# Designing a minibinder against HycA

The target is the formate hydrogenlyase regulator HycA from Enterobacteriaceae.

Target sequence: MTISELSVKAEFIADRHRRLQSQWHTYCNTLVQAITLSKYKLHHAISCEPEEGLSFYLFDHFIIRVVQAPDFNCHTIHYRLETRDGKESALIASAELDHKGMLDGQIANQDRPAVLEHYLSKIGKIYDCLYEAIEKDRPLEIADFAPDCAGLVLA

Starting binder, the first template: MEEIEAEVDSVEEFVKALEEFKRKTKETGEPMKLTVDYNGLIYLISSESGSPEFIYDSLKELLNQ

Predicted complex (target, then binder):
Amino acid sequence: MTISELSVKAEFIADRHRRLQSQWHTYCNTLVQAITLSKYKLHHAISCEPEEGLSFYLFDHFIIRVVQAPDFNCHTIHYRLETRDGKESALIASAELDHKGMLDGQIANQDRPAVLEHYLSKIGKIYDCLYEAIEKDRPLEIADFAPDCAGLVLA
Amino acid sequence: MEEIEAEVDSVEEFVKALEEFKRKTKETGEPMKLTVDYNGLIYLISSESGSPEFIYDSLKELLNQ
Repeated sequence: MTISELSVKAEFIADRHRRLQSQWHTYCNTLVQAITLSKYKLHHAISCEPEEGLSFYLFDHFIIRVVQAPDFNCHTIHYRLETRDGKESALIASAELDHKGMLDGQIANQDRPAVLEHYLSKIGKIYDCLYEAIEKDRPLEIADFAPDCAGLVLA
Repeated sequence: MEEIEAEVDSVEEFVKALEEFKRKTKETGEPMKLTVDYNGLIYLISSESGSPEFIYDSLKELLNQ
């Protein structure tokens, strides 16, 4: 309608976008700090590109990607597993991170111990699947990790 | 692209390695890559991204606590 009314709406939209991106940056920072302090031996290597997300390298073969969903004003974080050659990927888990900094509505995204435990709960099935396949001497495919691929059996 | 390697066992040493990397990147003006081995965990850092600044700020925050 008027330029004044549009300006108020624009400021609100810009403020919400800024807050959401600030919370994403805080989440990435908190997770990297928590992993650095924990000295866990779960990941071989880390690459941090806040604009594109976090990458954690496993066993010379897999990459865990932690990325903000690309849609505007989307509160979703995706946890994806990819092969290192980039040819296969699957969505392993998701989480919500709102503009107020609440992770899945319950965790403050600056709380390093809580954020780390939350991350581990999201990606833990990767290790479950790997452990089972190796214990049974079966080859692995990315499809074996996807939540909705139950019963897929291929050689 | 030039690749620099560092082995560190403390956050203080890690920050120093990042400071040296940032200085060398400024001096050369060319793309560089830093690999930091922090107690067996490898950090892959490229001068062509925001990664050096992000990790530096993150680790400095830890030192100032």

All structures and shifts in binding here come from computation, not measurement.

## 1. Ile42→Thr, Tyr43→Phe

The mutant with Ile42→Thr and Tyr43→Phe is predicted to bind more loosely than the template. Phe43 still touches target Ile46 but lacks the hydroxyl to hydrogen-bond with target Thr36. Thr42 keeps its backbone bond to target Ile46 and loses the one to target His44. Neither change is tested alone, and both are dropped.

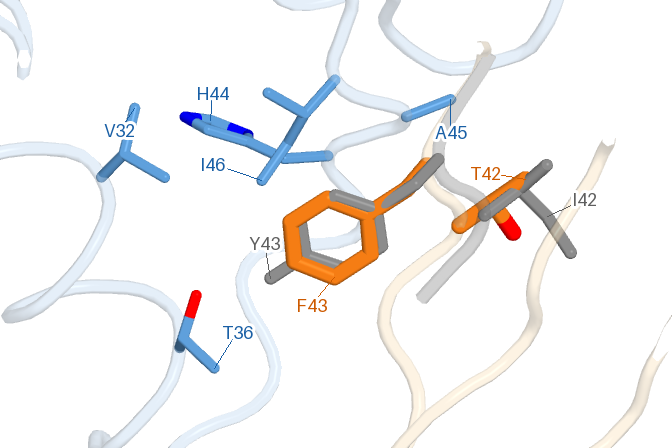
Ile42→Thr and Tyr43→Phe (old side chains gray, new orange), with target Val32, Thr36, His44, Ala45 and Ile46 in blue. These views use one predicted model apiece and draw its polar contacts as dashes; the text goes by what most predictions agree on, which may be fewer bonds.

## 2. Val11→Leu, Ala17→Val

Against the template, Val11→Leu with Ala17→Val wins on predicted binding. Both sit in the binder's first helix, where neither original residue steadily touches the target. Leu11 only grazes target Thr36 and Val17 makes no lasting contact, so their contacts hardly explain the gain. This mutant becomes the template.

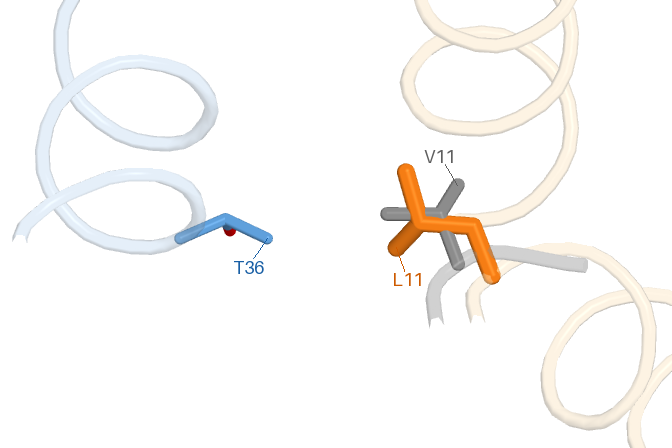
Val11→Leu with target Thr36.

## 3. Tyr38→Leu, Ile42→Met, Ser51→Leu

The expectation is that Tyr38→Leu, Ile42→Met and Ser51→Leu weaken binding. In the second strand, Leu38 scarcely reaches target Thr36, where the tyrosine rests. Met42 keeps isoleucine's contacts. Leu51 settles against target Cys48, while binder Phe54 loses target Cys48 and Pro50. The lost packing may outweigh the new.

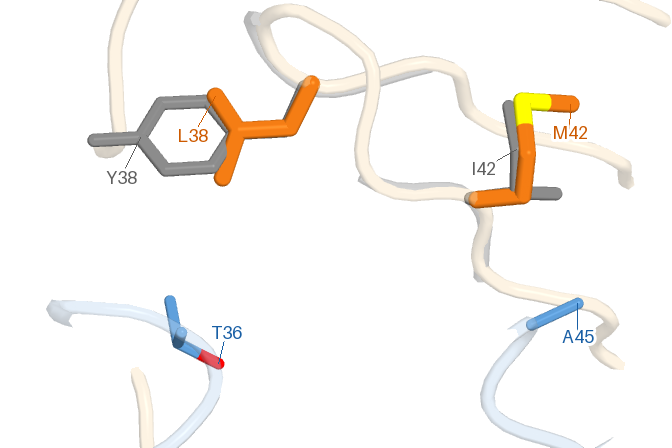
Ile42→Met and Tyr38→Leu with target Thr36 and Ala45.

## 4. Ile55→Phe, Ser58→Val

With Ile55→Phe and Ser58→Val in place, the binder is predicted to outbind the template. In the second helix, Ile55 only brushes the target, whereas Phe55 lies against target Val32, Ile46, Ser47 and Cys48. Val58 trades serine's side-chain hydrogen bonds to target Asn29 and Gln33 for packing against both and target Val32. Together they probably fill this largely nonpolar surface better, and both are carried forward.

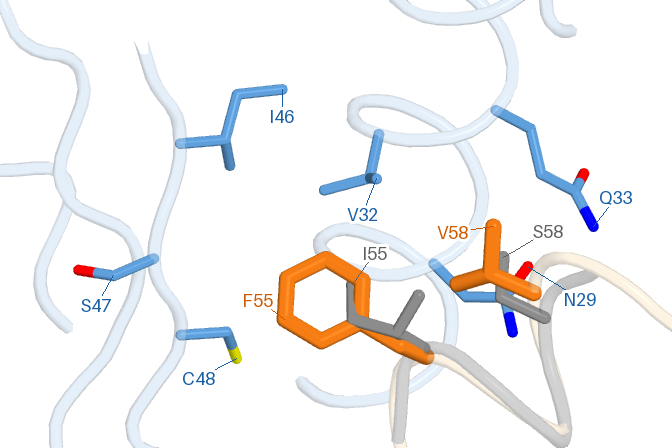
Ile55→Phe and Ser58→Val with target Asn29, Val32, Gln33, Ile46, Ser47 and Cys48.

## 5. Leu44→Val, Phe55→Val, Asp57→Asn

Leu44→Val, Phe55→Val and Asp57→Asn give a binder computed to be far looser than the template. In the third strand, Val44 keeps the backbone bond to target Ile46 but no longer reaches target Ala45 or Tyr57. Val55 loses all the ring's contacts, and Asn57 loses a faint touch on target Asn29. Shortening two hydrophobic side chains is the likely cost.

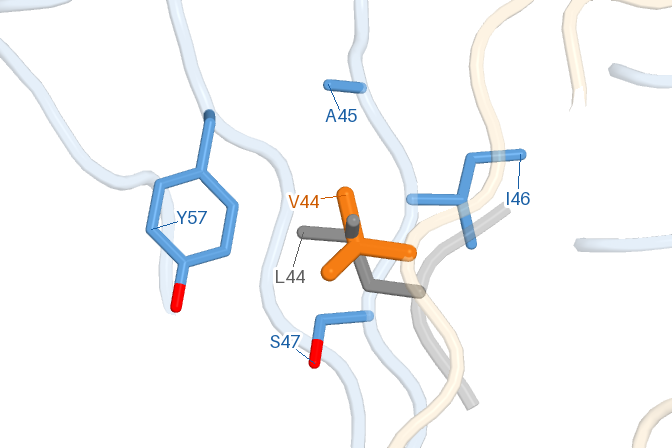
Leu44→Val with target Ala45, Ile46, Ser47 and Tyr57.

## 6. Tyr38→Gln, Tyr43→Phe

Against the template, Tyr38→Gln with Tyr43→Phe loses on predicted binding. Gln38 only skims target Thr36, and Phe43 again replaces a hydrogen bond to that threonine with plain packing. Threonine offers both a methyl and a hydroxyl, which may be why the tyrosine pair suits it.

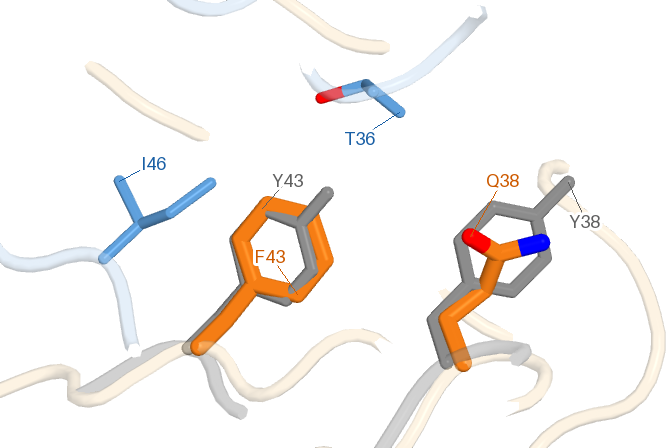
Tyr38→Gln and Tyr43→Phe with target Thr36 and Ile46.

## 7. Leu41→Val, Leu44→Thr, Ser51→Glu

Leu41→Val, Leu44→Thr and Ser51→Glu are expected to weaken binding greatly. Val41 loses target Ala45, and Thr44 loses target Ala45 and Tyr57, again suggesting that short, branched side chains cannot cover this strand. Glu51 keeps the hydrogen bond to the backbone of target Cys48 but brings a probably repulsive charge near target Glu49.

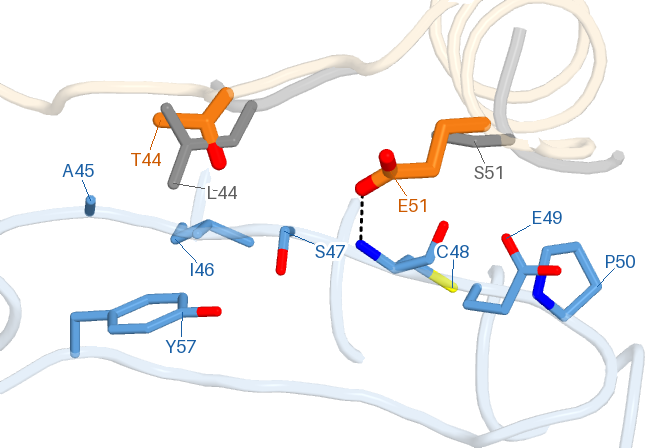
Leu44→Thr and Ser51→Glu with target Ala45, Cys48, Glu49 and Tyr57.

## 8. Leu11→Ala, Phe55→Thr

With Leu11→Ala and Phe55→Thr, the modelled binder falls far short of the template. Ala11 gives up only a marginal touch on target Thr36, while Thr55 loses target Val32, Ile46, Ser47 and Cys48. The missing ring is the likelier cause, consistent with mutant 5.

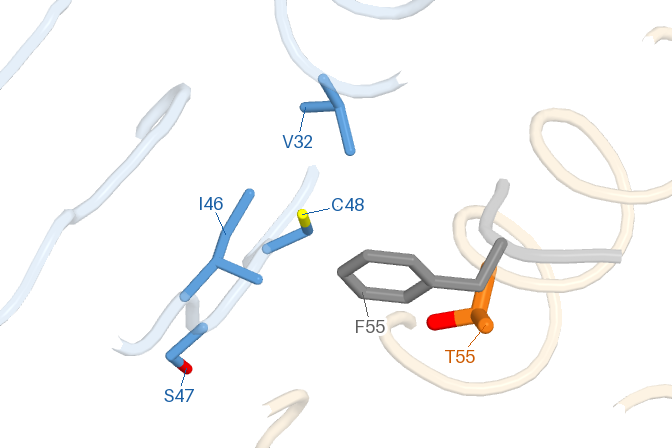
Phe55→Thr with target Val32, Ile46, Ser47 and Cys48.

## 9. Leu41→Met, Phe54→Tyr

For Leu41→Met with Phe54→Tyr, the prediction is looser binding than the template's. Met41 loses target Ala45. Tyr54 hydrogen-bonds to target Asn29 and the backbone of target Cys28, but loses phenylalanine's contact with target Leu54, and binder Phe55 leaves target Ile46. The new polar bonds apparently do not repay the disturbed packing.

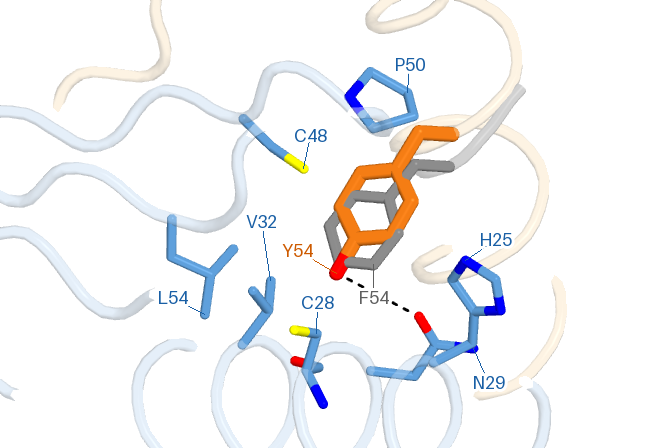
Phe54→Tyr with target Cys28, Asn29, Val32, Cys48, Pro50 and Leu54.

## 10. Gly50→Ser, Phe54→Met, Glu61→Lys

Against the template, Gly50→Ser, Phe54→Met and Glu61→Lys lose heavily on computed binding. Ser50, like glycine, only grazes target Pro50. Met54 loses target Val32 and Leu54, perhaps because a flexible chain covers less than a ring. Lys61 forfeits glutamate's hydrogen bond to target Gln33, so the cost may be shared.

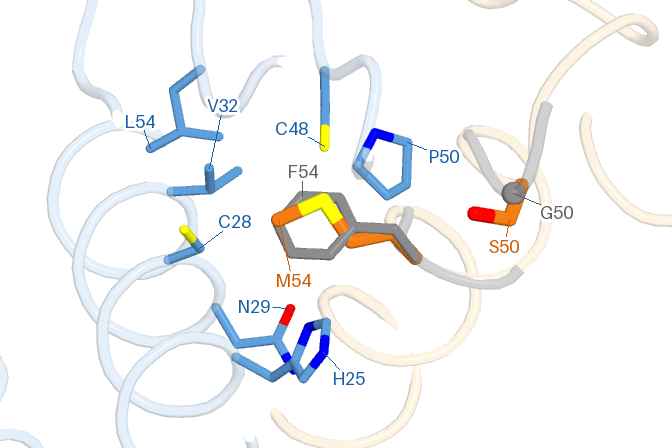
Phe54→Met and Gly50→Ser with target Cys28, Asn29, Val32, Cys48, Pro50 and Leu54.

## 11. Tyr43→Glu, Glu61→Asp

The expectation is that Tyr43→Glu and Glu61→Asp weaken binding sharply. The mutant cannot be placed reliably on the target, so its contacts are unknown. Glu43 would put a charge where tyrosine meets the nonpolar target Ile46, and the shorter Asp61 might not reach target Gln33.

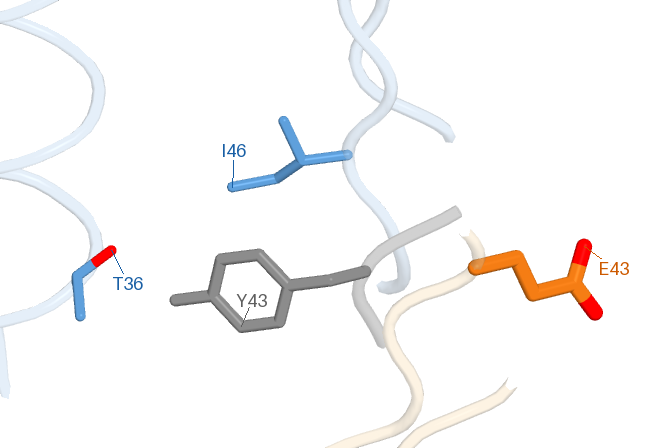
Tyr43→Glu laid onto the template's pose, with target Thr36 and Ile46.

## 12. Leu41→Phe, Ile42→Asn

With Leu41→Phe and Ile42→Asn in place, the binder is predicted to underperform the template. Phe41 adds target Ile35, His43 and His44 to leucine's contacts, and Asn42 keeps those of isoleucine. Binder Ser51 loses its bond to target Cys48, but otherwise the contacts leave the decline unexplained.

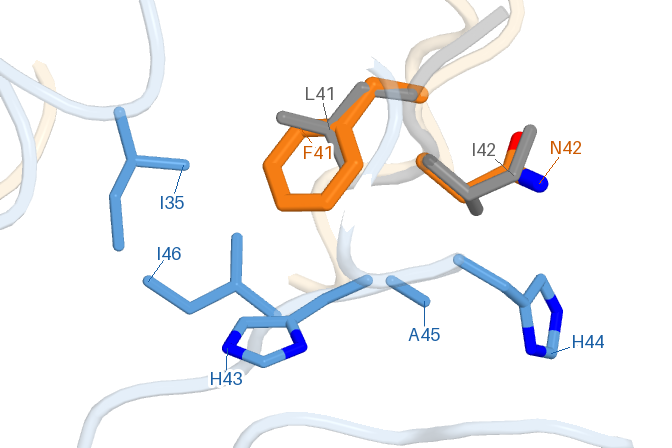
Leu41→Phe and Ile42→Asn with target Ile35, His43, His44, Ala45 and Ile46.

## 13. Lys22→Arg, Leu59→Met, Glu61→Gln

Lys22→Arg, Leu59→Met and Glu61→Gln give a binder computed to be tighter than the template. Met59 reaches target Thr36, whereas leucine has no stable contact. Gln61 keeps the hydrogen bond to target Gln33 without the charge, and position 22 stays off the interface. Methionine's reach is a plausible cause, though not isolated. All three changes enter the template.

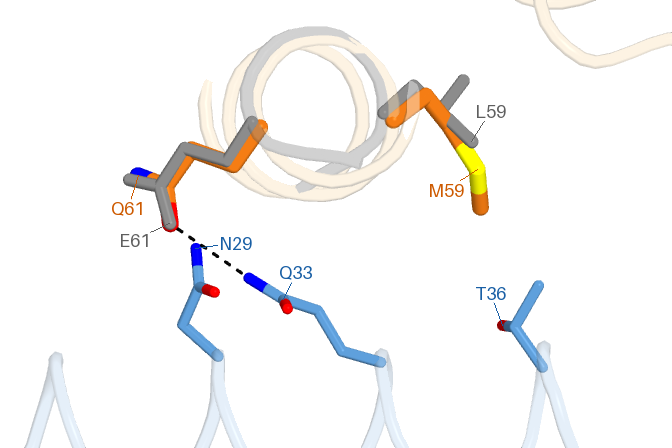
Leu59→Met and Glu61→Gln with target Asn29, Gln33 and Thr36.

## 14. Met1→Gly, Pro31→Lys

Against the template, Met1→Gly with Pro31→Lys ties on predicted binding. Neither loop position holds onto the target before or after, which probably explains the tie. The template stays.

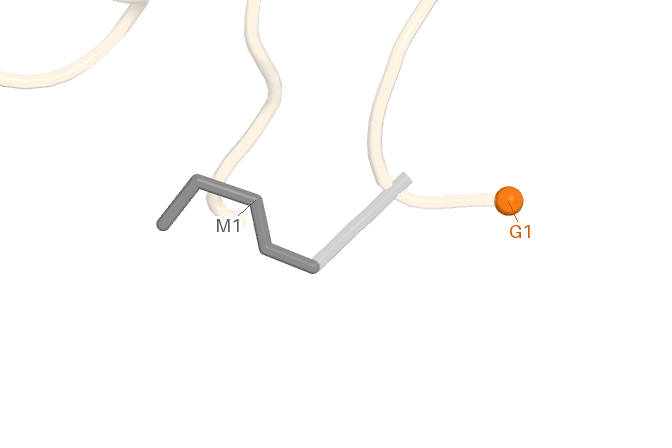
Met1→Gly, with the old binder laid onto the new pose and no target residue close enough to draw.

## 15. Lys26→Glu, Ser49→Lys

Lys26→Glu and Ser49→Lys are expected to leave binding about unchanged. Position 26 remains off the interface. In a loop, Lys49 trades serine's hydrogen bond to target Glu49 for packing and forms a salt bridge with target Glu52, while binder Met59 loses target Thr36. Gains and losses may cancel, and neither change is kept.

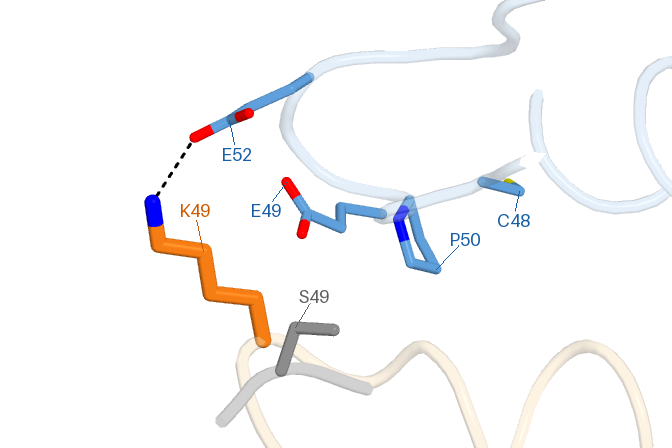
Ser49→Lys with target Cys48, Glu49, Pro50 and Glu52.

## 16. Ile42→Thr, Gln65→Glu

With Ile42→Thr and Gln65→Glu, the modelled binder roughly matches the template, which is retained. Thr42 keeps both backbone bonds, to target His44 and Ile46, so the bond lost in mutant 1 is not an inevitable cost of threonine. Glu65 turns a hydrogen bond with target Arg112 into a salt bridge.

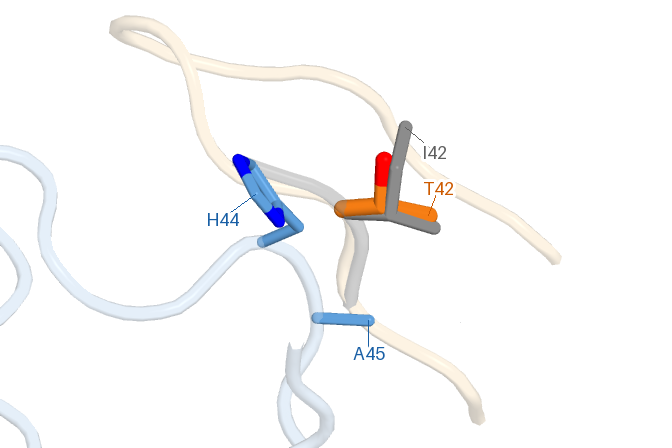
Ile42→Thr with target His44 and Ala45.

## 17. Pro52→Ile, Gln65→Glu

For Pro52→Ile with Gln65→Glu, predicted binding is on par with the template's. Position 52 makes no lasting contact either way. Glu65 again pairs with target Arg112, but at the chain's end the bridge may only repay the cost of displacing water. Neither change is kept.

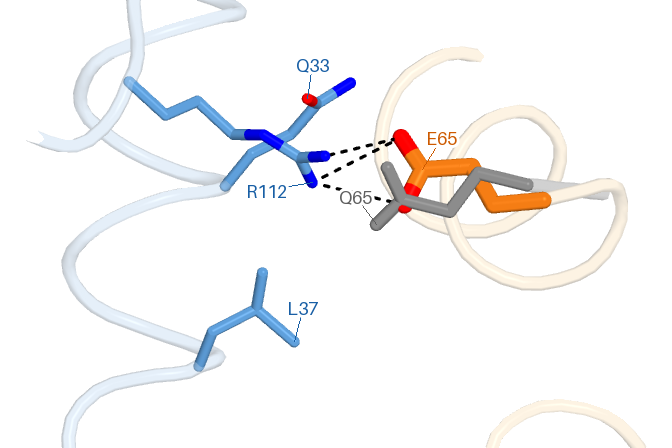
Gln65→Glu with target Gln33, Leu37 and Arg112.

## What HycA wants from a binder

The best design is mutant 13, predicted to bind far better than the start. It carries Val11→Leu, Ala17→Val, Lys22→Arg, Ile55→Phe, Ser58→Val, Leu59→Met and Glu61→Gln.

Final sequence: MEEIEAEVDSLEEFVKVLEEFRRKTKETGEPMKLTVDYNGLIYLISSESGSPEFFYDVMKQLLNQ

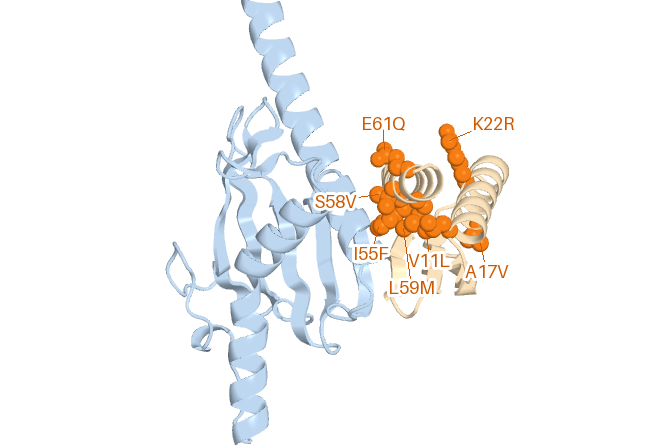
The final complex, target pale blue and binder pale orange, with side chains that differ from the start as orange spheres.

The predictions favor a binder strand that pairs through the backbone of positions 42 and 44 with target His44 and Ile46. They prefer leucines at 41 and 44, together covering target Ala45, Ile46 and Tyr57, and tyrosines at 38 and 43 against target Thr36.

On the binder's second helix, they favor phenylalanines at 54 and 55 around target Cys48, a compact valine at 58 against target Val32, and Met59 and Leu62 beside target Thr36. Binder Ser51 and Gln61 add uncharged hydrogen bonds to target Cys48 and Gln33.

Because the changes come in groups, each preference is an inference. Added salt bridges at binder positions 49 and 65 bring no evident gain. The predictions argue against short side chains at 44 and 55, replacing the tyrosines or Phe54, and negative charge at 43 or 51.